Reading the interface between a minibinder and a bacterial nucleoside deaminase

The starting design is a 64-residue minibinder that lays its helix against a helix of the target, a bacterial nucleoside deaminase, while its first strand runs beside a target loop.

Target sequence: MKLSDYEYLTLALEEAEQSLIEGTYPIGAIIVDVDGIVVSKGRNRVFSDCDPTAHAEVDAIRRAGKHLLDVEKKKFSKKKDLTLYTTCDVAGL

Starting binder: SPRMPRIVIKVEREEGRPPRFTVDAEDADGNRERFSIESSDEFEGMRAVLDRAREILREFAARQ

Backbone model:
């Protein structure tokens, strides 16, 4: 059974909590498919891994791997099939 | 089309002022909650907004 949007955002906040504990910005991200399955979890690792590209959404995308791609057809998976839940302003950050 | 709720945590820095930590949230019905705190202790500021964010999400979920 699918979780509510609020429950998926709560999972993103749990990732943000781990980032805070690790000494970096408290930003988390969750990628979910149309069936409500969590494909990946990501979190800010910029100051904990010393990687200026390790934003939460980037981390979640990297961990999703093949779930984002059709490798045989060299295409991205259809965007409308996946939902990103993040505690960062995707338009501003 | 249904609104997706959102919760945004950000840090704003301005020379001559302590950092400002903000959580800005909106539920599926367009109701907004916002909390900000200035703190020279960054861990305390980040902890405060993260704790408030958890409270806001619990309040939004309870209204379902």
């Amino acid at each position: 059974m699918k979780l509510s949007d609020y429950e998926y955002l709560t999972l993103a906040l749990e990732e943000a909590e781990q980032s805070l504990i690790e000494g970096t910005y408290p930003i988390g991200a969750i990628i979910v498919d149309v069936d409500g399955i969590v494909v990946s979890k990501g979190r800010n690792r910029v100051f904990s891994d010393c990687d200026p590209t390790a934003h939460a959404e980037v981390d979640a995308i990297r961990r999703a791997g093949k779930h984002l791609l059709d490798v045989e057809k060299k295409k991205f998976s259809k965007k409308k099939d996946l939902t990103l839940y993040t505690t960062c302003d995707v338009a501003g950050l | 089309s249904p609104r997706m709720p959102r919760i945004v945590i950000k840090v704003e820095r301005e020379e001559g002022r302590p950092p400002r930590f903000t959580v800005d949230a909106e539920d599926a019905d367009g109701n907004r909650e916002r909390f900000s705190i200035e703190s020279s202790d960054e861990f305390e500021g980040m902890r405060a907004v993260l704790d408030r964010a958890r409270e806001i999400l619990r309040e939004f979920a309870a209204r379902q």

The binder helix covers the target's Leu9, Leu13 and Leu20, and its Arg47 and Arg54 form salt bridges with target Glu17. Several binder residues gather around target Tyr6. All structures and outcomes here are computed, and none has been checked by experiment. Each mutant is made from the best binder so far, called the template, and compared with it.

What happens with leucine in place of Asp27, a second-strand residue resting against target Tyr6?

Result: Predicted affinity falls sharply. The leucine only grazes Tyr6, and binder Gln64 loses its contact with that ring. Aspartate may help organize this corner in a way a hydrophobic side chain cannot.

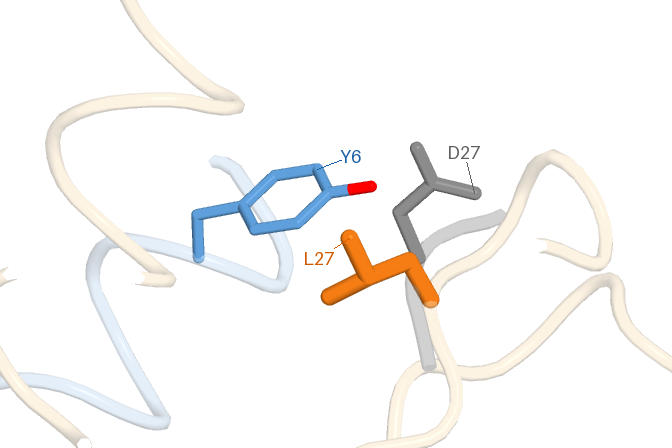
Leucine (orange) in place of Asp27 (gray), beside target Tyr6 (blue). In every panel, a dashed line is a polar contact in that particular model; the text goes by what most predictions agree on, which may be fewer bonds.

In the binder helix, Met46 touches the target's Leu20, Tyr25 and Pro26. How does serine fare in its place?

Result: The mutant comes out ahead in the prediction and becomes the template. Serine keeps Leu20 and Pro26, while binder Ile9, Arg13 and Ala61 gain packing against target Thr87, Tyr25 and Tyr6, respectively. A small residue here probably lets the surfaces settle together.

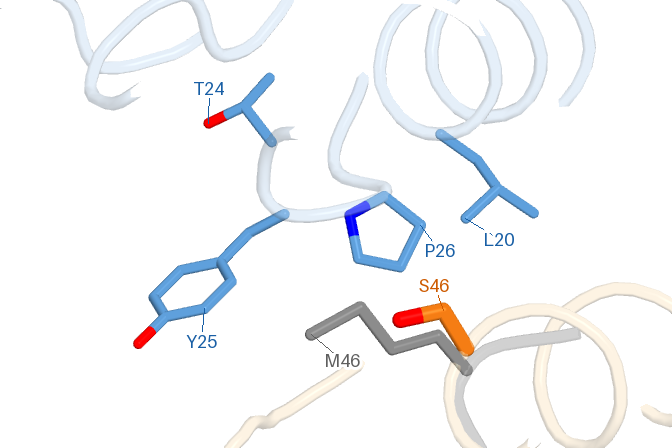
Serine in place of Met46, with target Leu20, Thr24, Tyr25 and Pro26.

The binder's loop residue Arg13 hydrogen-bonds to target Tyr25, and its helical Leu57 meets target Leu9, Thr10 and Leu13. What about glutamate in place of Arg13 and tyrosine in place of Leu57?

Result: The pair is predicted to be very damaging. Glutamate hardly reaches Tyr25, and the new tyrosine contacts target Tyr6 and Leu9, leaving Thr10 and Leu13. The lost hydrogen bond, the shifted packing or both could be responsible.

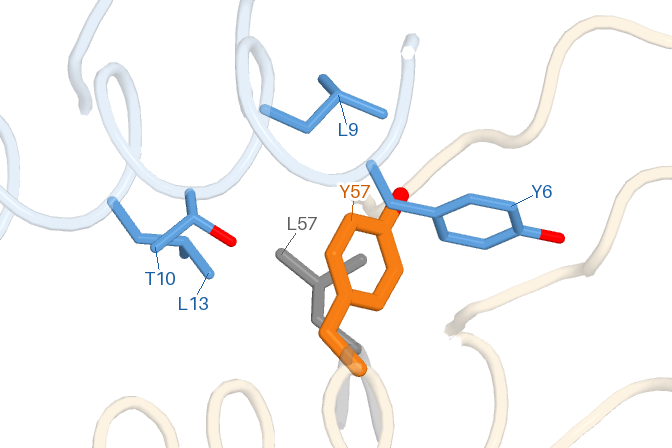
Tyrosine in place of Leu57, with target Tyr6, Leu9, Thr10 and Leu13.

What does leucine do in place of Ser46, next to target Leu20 and Pro26?

Result: The predicted effect is strongly negative. Leucine keeps both neighbors, but binder Ile9 loses its packing with target Thr87, and target Tyr25 loses a contact from binder Val11 and the hydrogen bond from Arg13. The added bulk seems to prop the interface open.

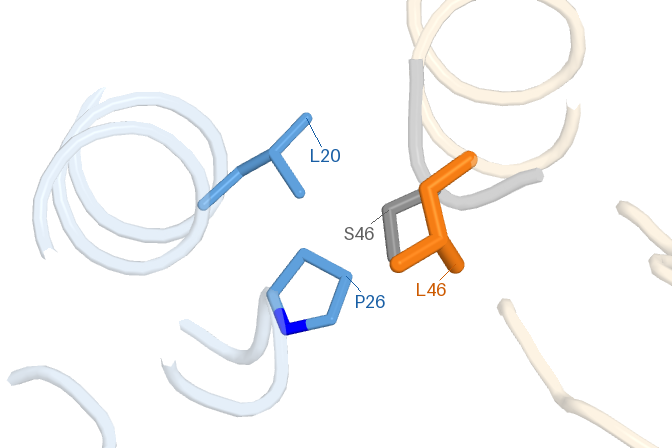
Leucine in place of Ser46, with target Leu20 and Pro26.

Lys10, on the binder's first strand, touches target Asp89, and the backbone of its loop residue Ala28 hydrogen-bonds to target Tyr6. What follows from glutamine in place of Lys10 and glutamate in place of Ala28?

Result: The changes are predicted to be tolerated, with no clear gain, so the template stays. Glutamine adds a hydrogen bond to Asp89. Glutamate keeps the backbone bond but brings a like charge near target Asp5. These effects may cancel, or both may be small.

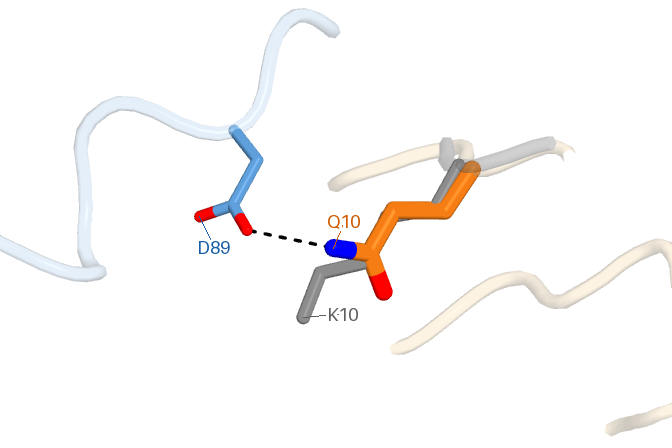
Glutamine in place of Lys10, with target Asp89.

Met4, in the binder's opening loop, lies on target Thr83 and Tyr85. How about isoleucine in place of Met4, with glutamate in place of Ser46 beside target Leu20 and Pro26?

Result: This mutant comes out behind in the prediction. Isoleucine retains only Tyr85. Glutamate keeps serine's neighbors, but the contacts lost with leucine at 46 vanish again. That suggests crowding there, although neither change is tested alone.

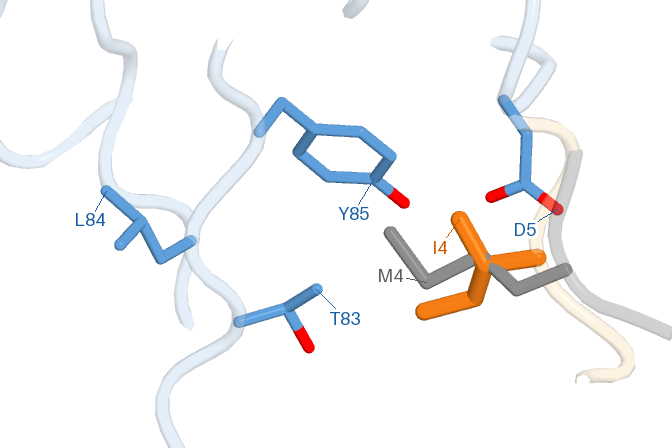
Isoleucine in place of Met4, with target Asp5, Thr83, Leu84 and Tyr85.

And isoleucine in place of Ser46, facing the same target Leu20 and Pro26?

Result: Predicted affinity falls steeply. The binder cannot be placed reliably, so its contacts are unknown. A side chain that branches near the backbone plausibly fits poorly in this tight spot.

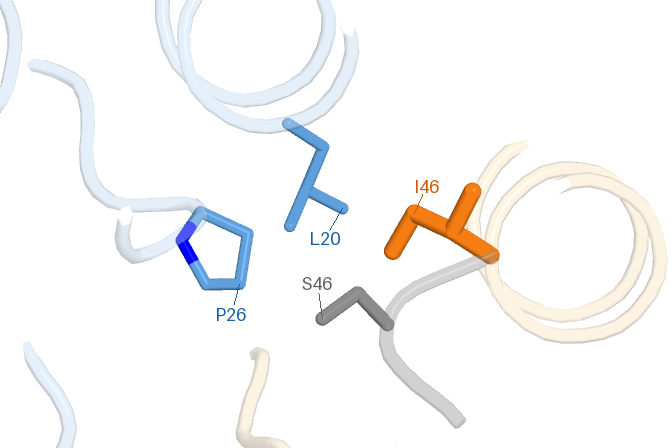
Isoleucine in place of Ser46, with target Leu20 and Pro26.

Ala53, on the binder helix, touches target Leu13. What if tyrosine takes its place?

Result: The change is predicted to be highly damaging. The ring keeps Leu13 and reaches target Thr87, and some contacts appear elsewhere. However, binder Ile9, Val11 and Asp27 lose their packing against target Thr87, Tyr25 and Tyr6, so the ring may act as a wedge.

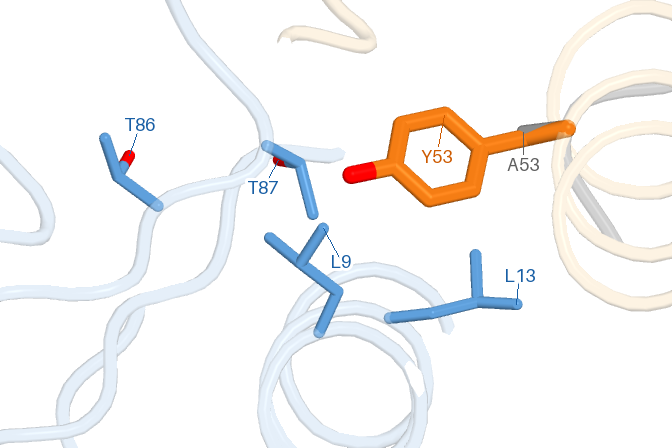
Tyrosine in place of Ala53, with target Leu9, Leu13, Thr86 and Thr87.

Binder Ile9 touches target Thr87 and hydrogen-bonds with it backbone to backbone, while binder Arg54 pairs with target Glu17. What comes of leucine in place of Ile9 and phenylalanine in place of Arg54?

Result: Predicted affinity rises, and both changes join Ser46 in the template. Leucine keeps the backbone bond without the packing. Phenylalanine trades the salt bridge for contact with target Thr10, Leu13 and Glu14, while binder Arg47 and Leu50 close against Glu17. Some packing on target Tyr25 and Tyr6 goes. The ring's broad coverage may explain the gain, but the two changes are not separated.

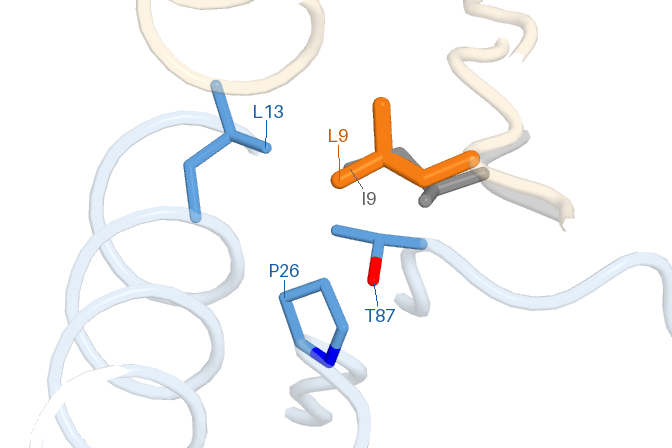
Leucine in place of Ile9, with target Leu13, Pro26 and Thr87.

What of valine in place of binder Leu9, bonded to target Thr87, together with leucine in place of Phe54, which spans target Thr10, Leu13 and Glu14?

Result: The predicted effect is negative. Valine keeps the backbone bond and adds packing with Thr87, but leucine reaches only Leu13, and binder Asp51 now sits near the like-charged target Glu17. Reduced coverage and repulsion may both contribute.

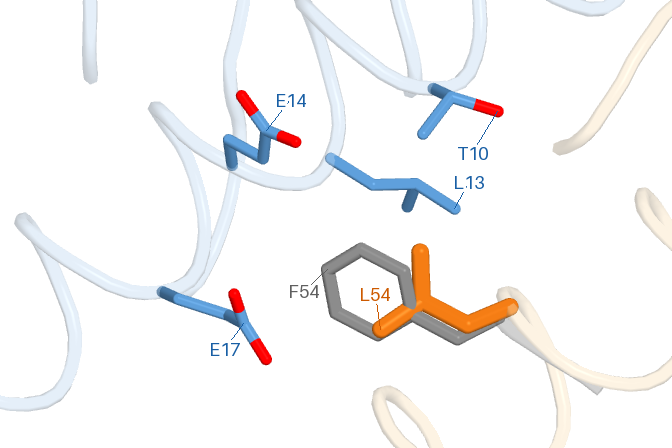
Leucine in place of Phe54, with target Thr10, Leu13, Glu14 and Glu17.

On the present template, how does leucine fare in place of Ser46, still beside target Leu20 and Pro26?

Result: It comes out behind in the prediction. The contacts are essentially unchanged and do not explain why, though the outcome fits a preference for a small residue.

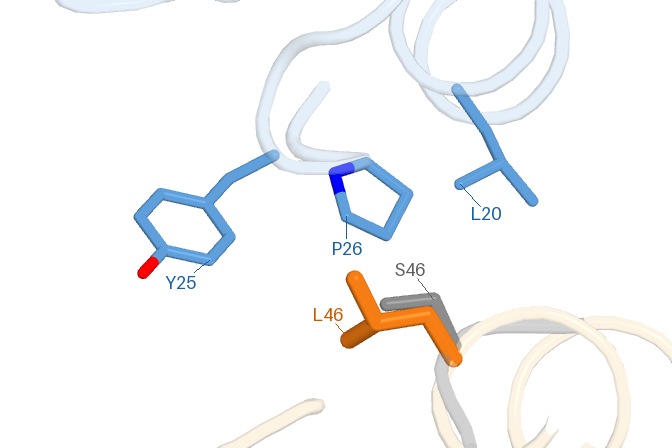
Leucine in place of Ser46, with target Leu20, Tyr25 and Pro26.

Midway along the binder helix, Leu50 nestles among target Ala16, Glu17, Leu20 and Pro26. What does alanine do in its place?

Result: The mutant lands far behind in the prediction. Alanine loses those partners and merely brushes target Leu13, while binder Met4 slips off target Thr83. Shortening the side chain probably leaves a hollow in the hydrophobic center.

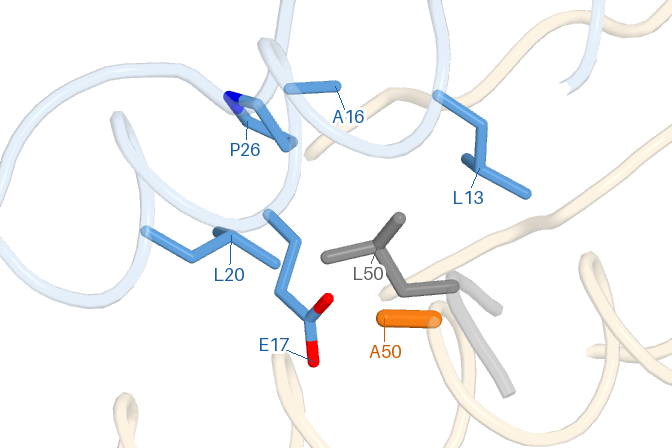
Alanine in place of Leu50, with target Leu13, Ala16, Glu17, Leu20 and Pro26.

How does the interface respond to glutamate in place of Ala53, opposite target Leu13?

Result: Predicted affinity falls. Glutamate still touches Leu13 but finds no new partner. Its size, and the cost of holding a charge against a hydrophobic surface, are likely reasons.

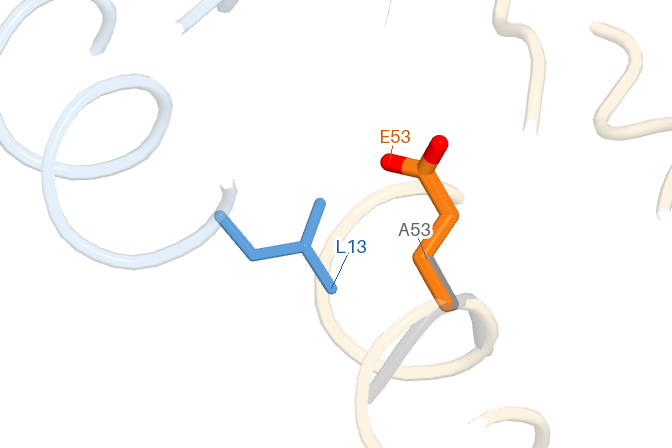
Glutamate in place of Ala53, with target Leu13.

What about methionine in place of binder Leu9, the strand residue whose backbone pairs with target Thr87?

Result: Predicted affinity holds about level, and the template keeps leucine. Methionine preserves the bond and adds packing with target Leu13 and Thr87. The backbone pairing may matter more than which hydrophobic side chain accompanies it.

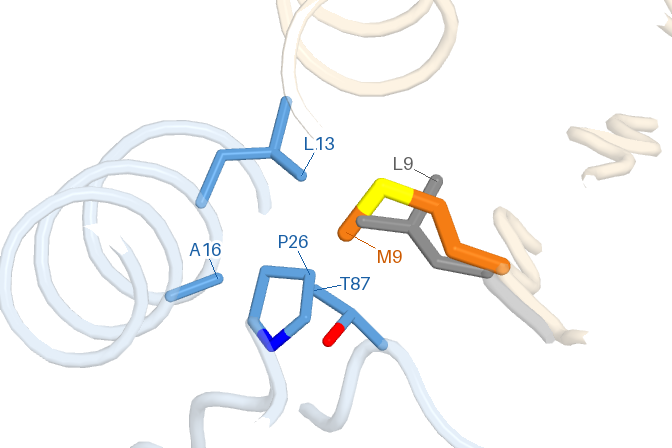
Methionine in place of binder Leu9, with target Leu13, Ala16, Pro26 and Thr87.

Arg47 of the binder helix leans on target Glu17 and Leu20 and forms a salt bridge with the former. What happens with phenylalanine in its place?

Result: The change is predicted to be damaging. The ring keeps only Leu20. Arginine presumably suits this site because its long stem covers hydrophobic surface while its tip supplies the remaining salt bridge to Glu17.

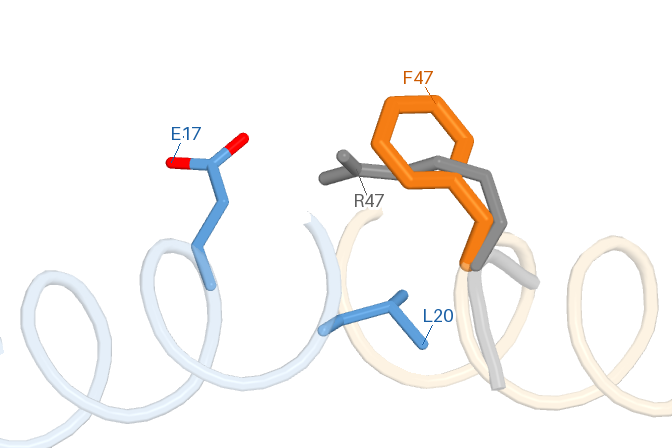
Phenylalanine in place of Arg47, with target Glu17 and Leu20.

Binder Ala53 meets target Leu13, and the binder's terminal Gln64 touches and hydrogen-bonds to target Tyr6. What follows from threonine in place of Ala53 and leucine in place of Gln64?

Result: Together they have a negative predicted effect. Both keep their neighbors and binder Ile7 gains contact with target Thr87, but the hydrogen bond from position 64 disappears. That loss or extra bulk at 53 could account for the decline.

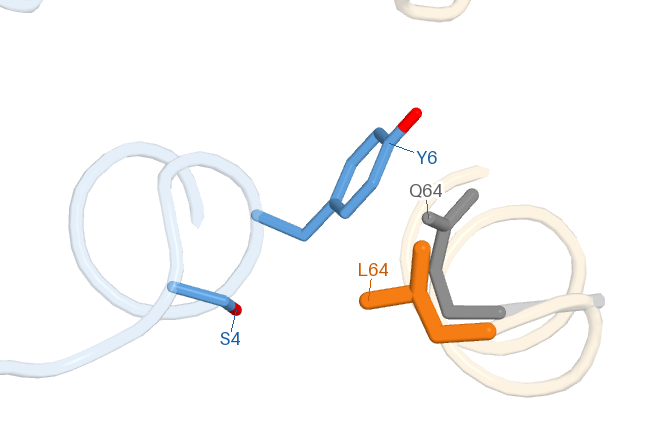
Leucine in place of Gln64, with target Ser4 and Tyr6.

The best design therefore has leucine in place of Ile9, serine in place of Met46 and phenylalanine in place of Arg54. It comes out far ahead of the start in the prediction, with a confidently modelled interface.

Final binder: SPRMPRIVLKVEREEGRPPRFTVDAEDADGNRERFSIESSDEFEGSRAVLDRAFEILREFAARQ

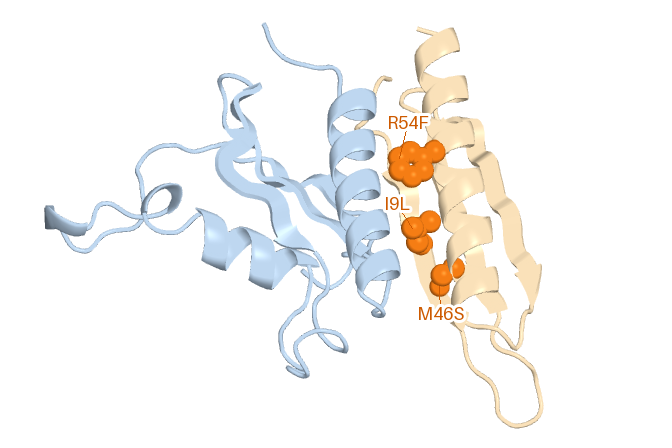
The final complex, with the target pale blue, the binder pale orange and the side chains that differ from the start as orange spheres.

What, then, does this target want? The predictions favor a binder helix that fits closely along the target's Leu9, Leu13 and Leu20. That means a full-sized hydrophobic residue such as leucine at binder position 50, small residues at 46 and 53, and arginine at 47 to pair with target Glu17. Phenylalanine at 54 and leucine at 57 also appear favored, though on evidence from paired changes.

Around the helix, the predictions favor a backbone bond from binder position 9 to target Thr87, with leucine or methionine there, and aspartate at 27 beside target Tyr6. Less certainly, they favor hydrogen bonds from binder Arg13 to target Tyr25 and from binder Gln64 to target Tyr6. They argue against adding bulk at 46 or 53, putting a charge against target Leu13, hollowing out position 50, or swapping the charged residues at 27 and 47 for hydrophobic ones.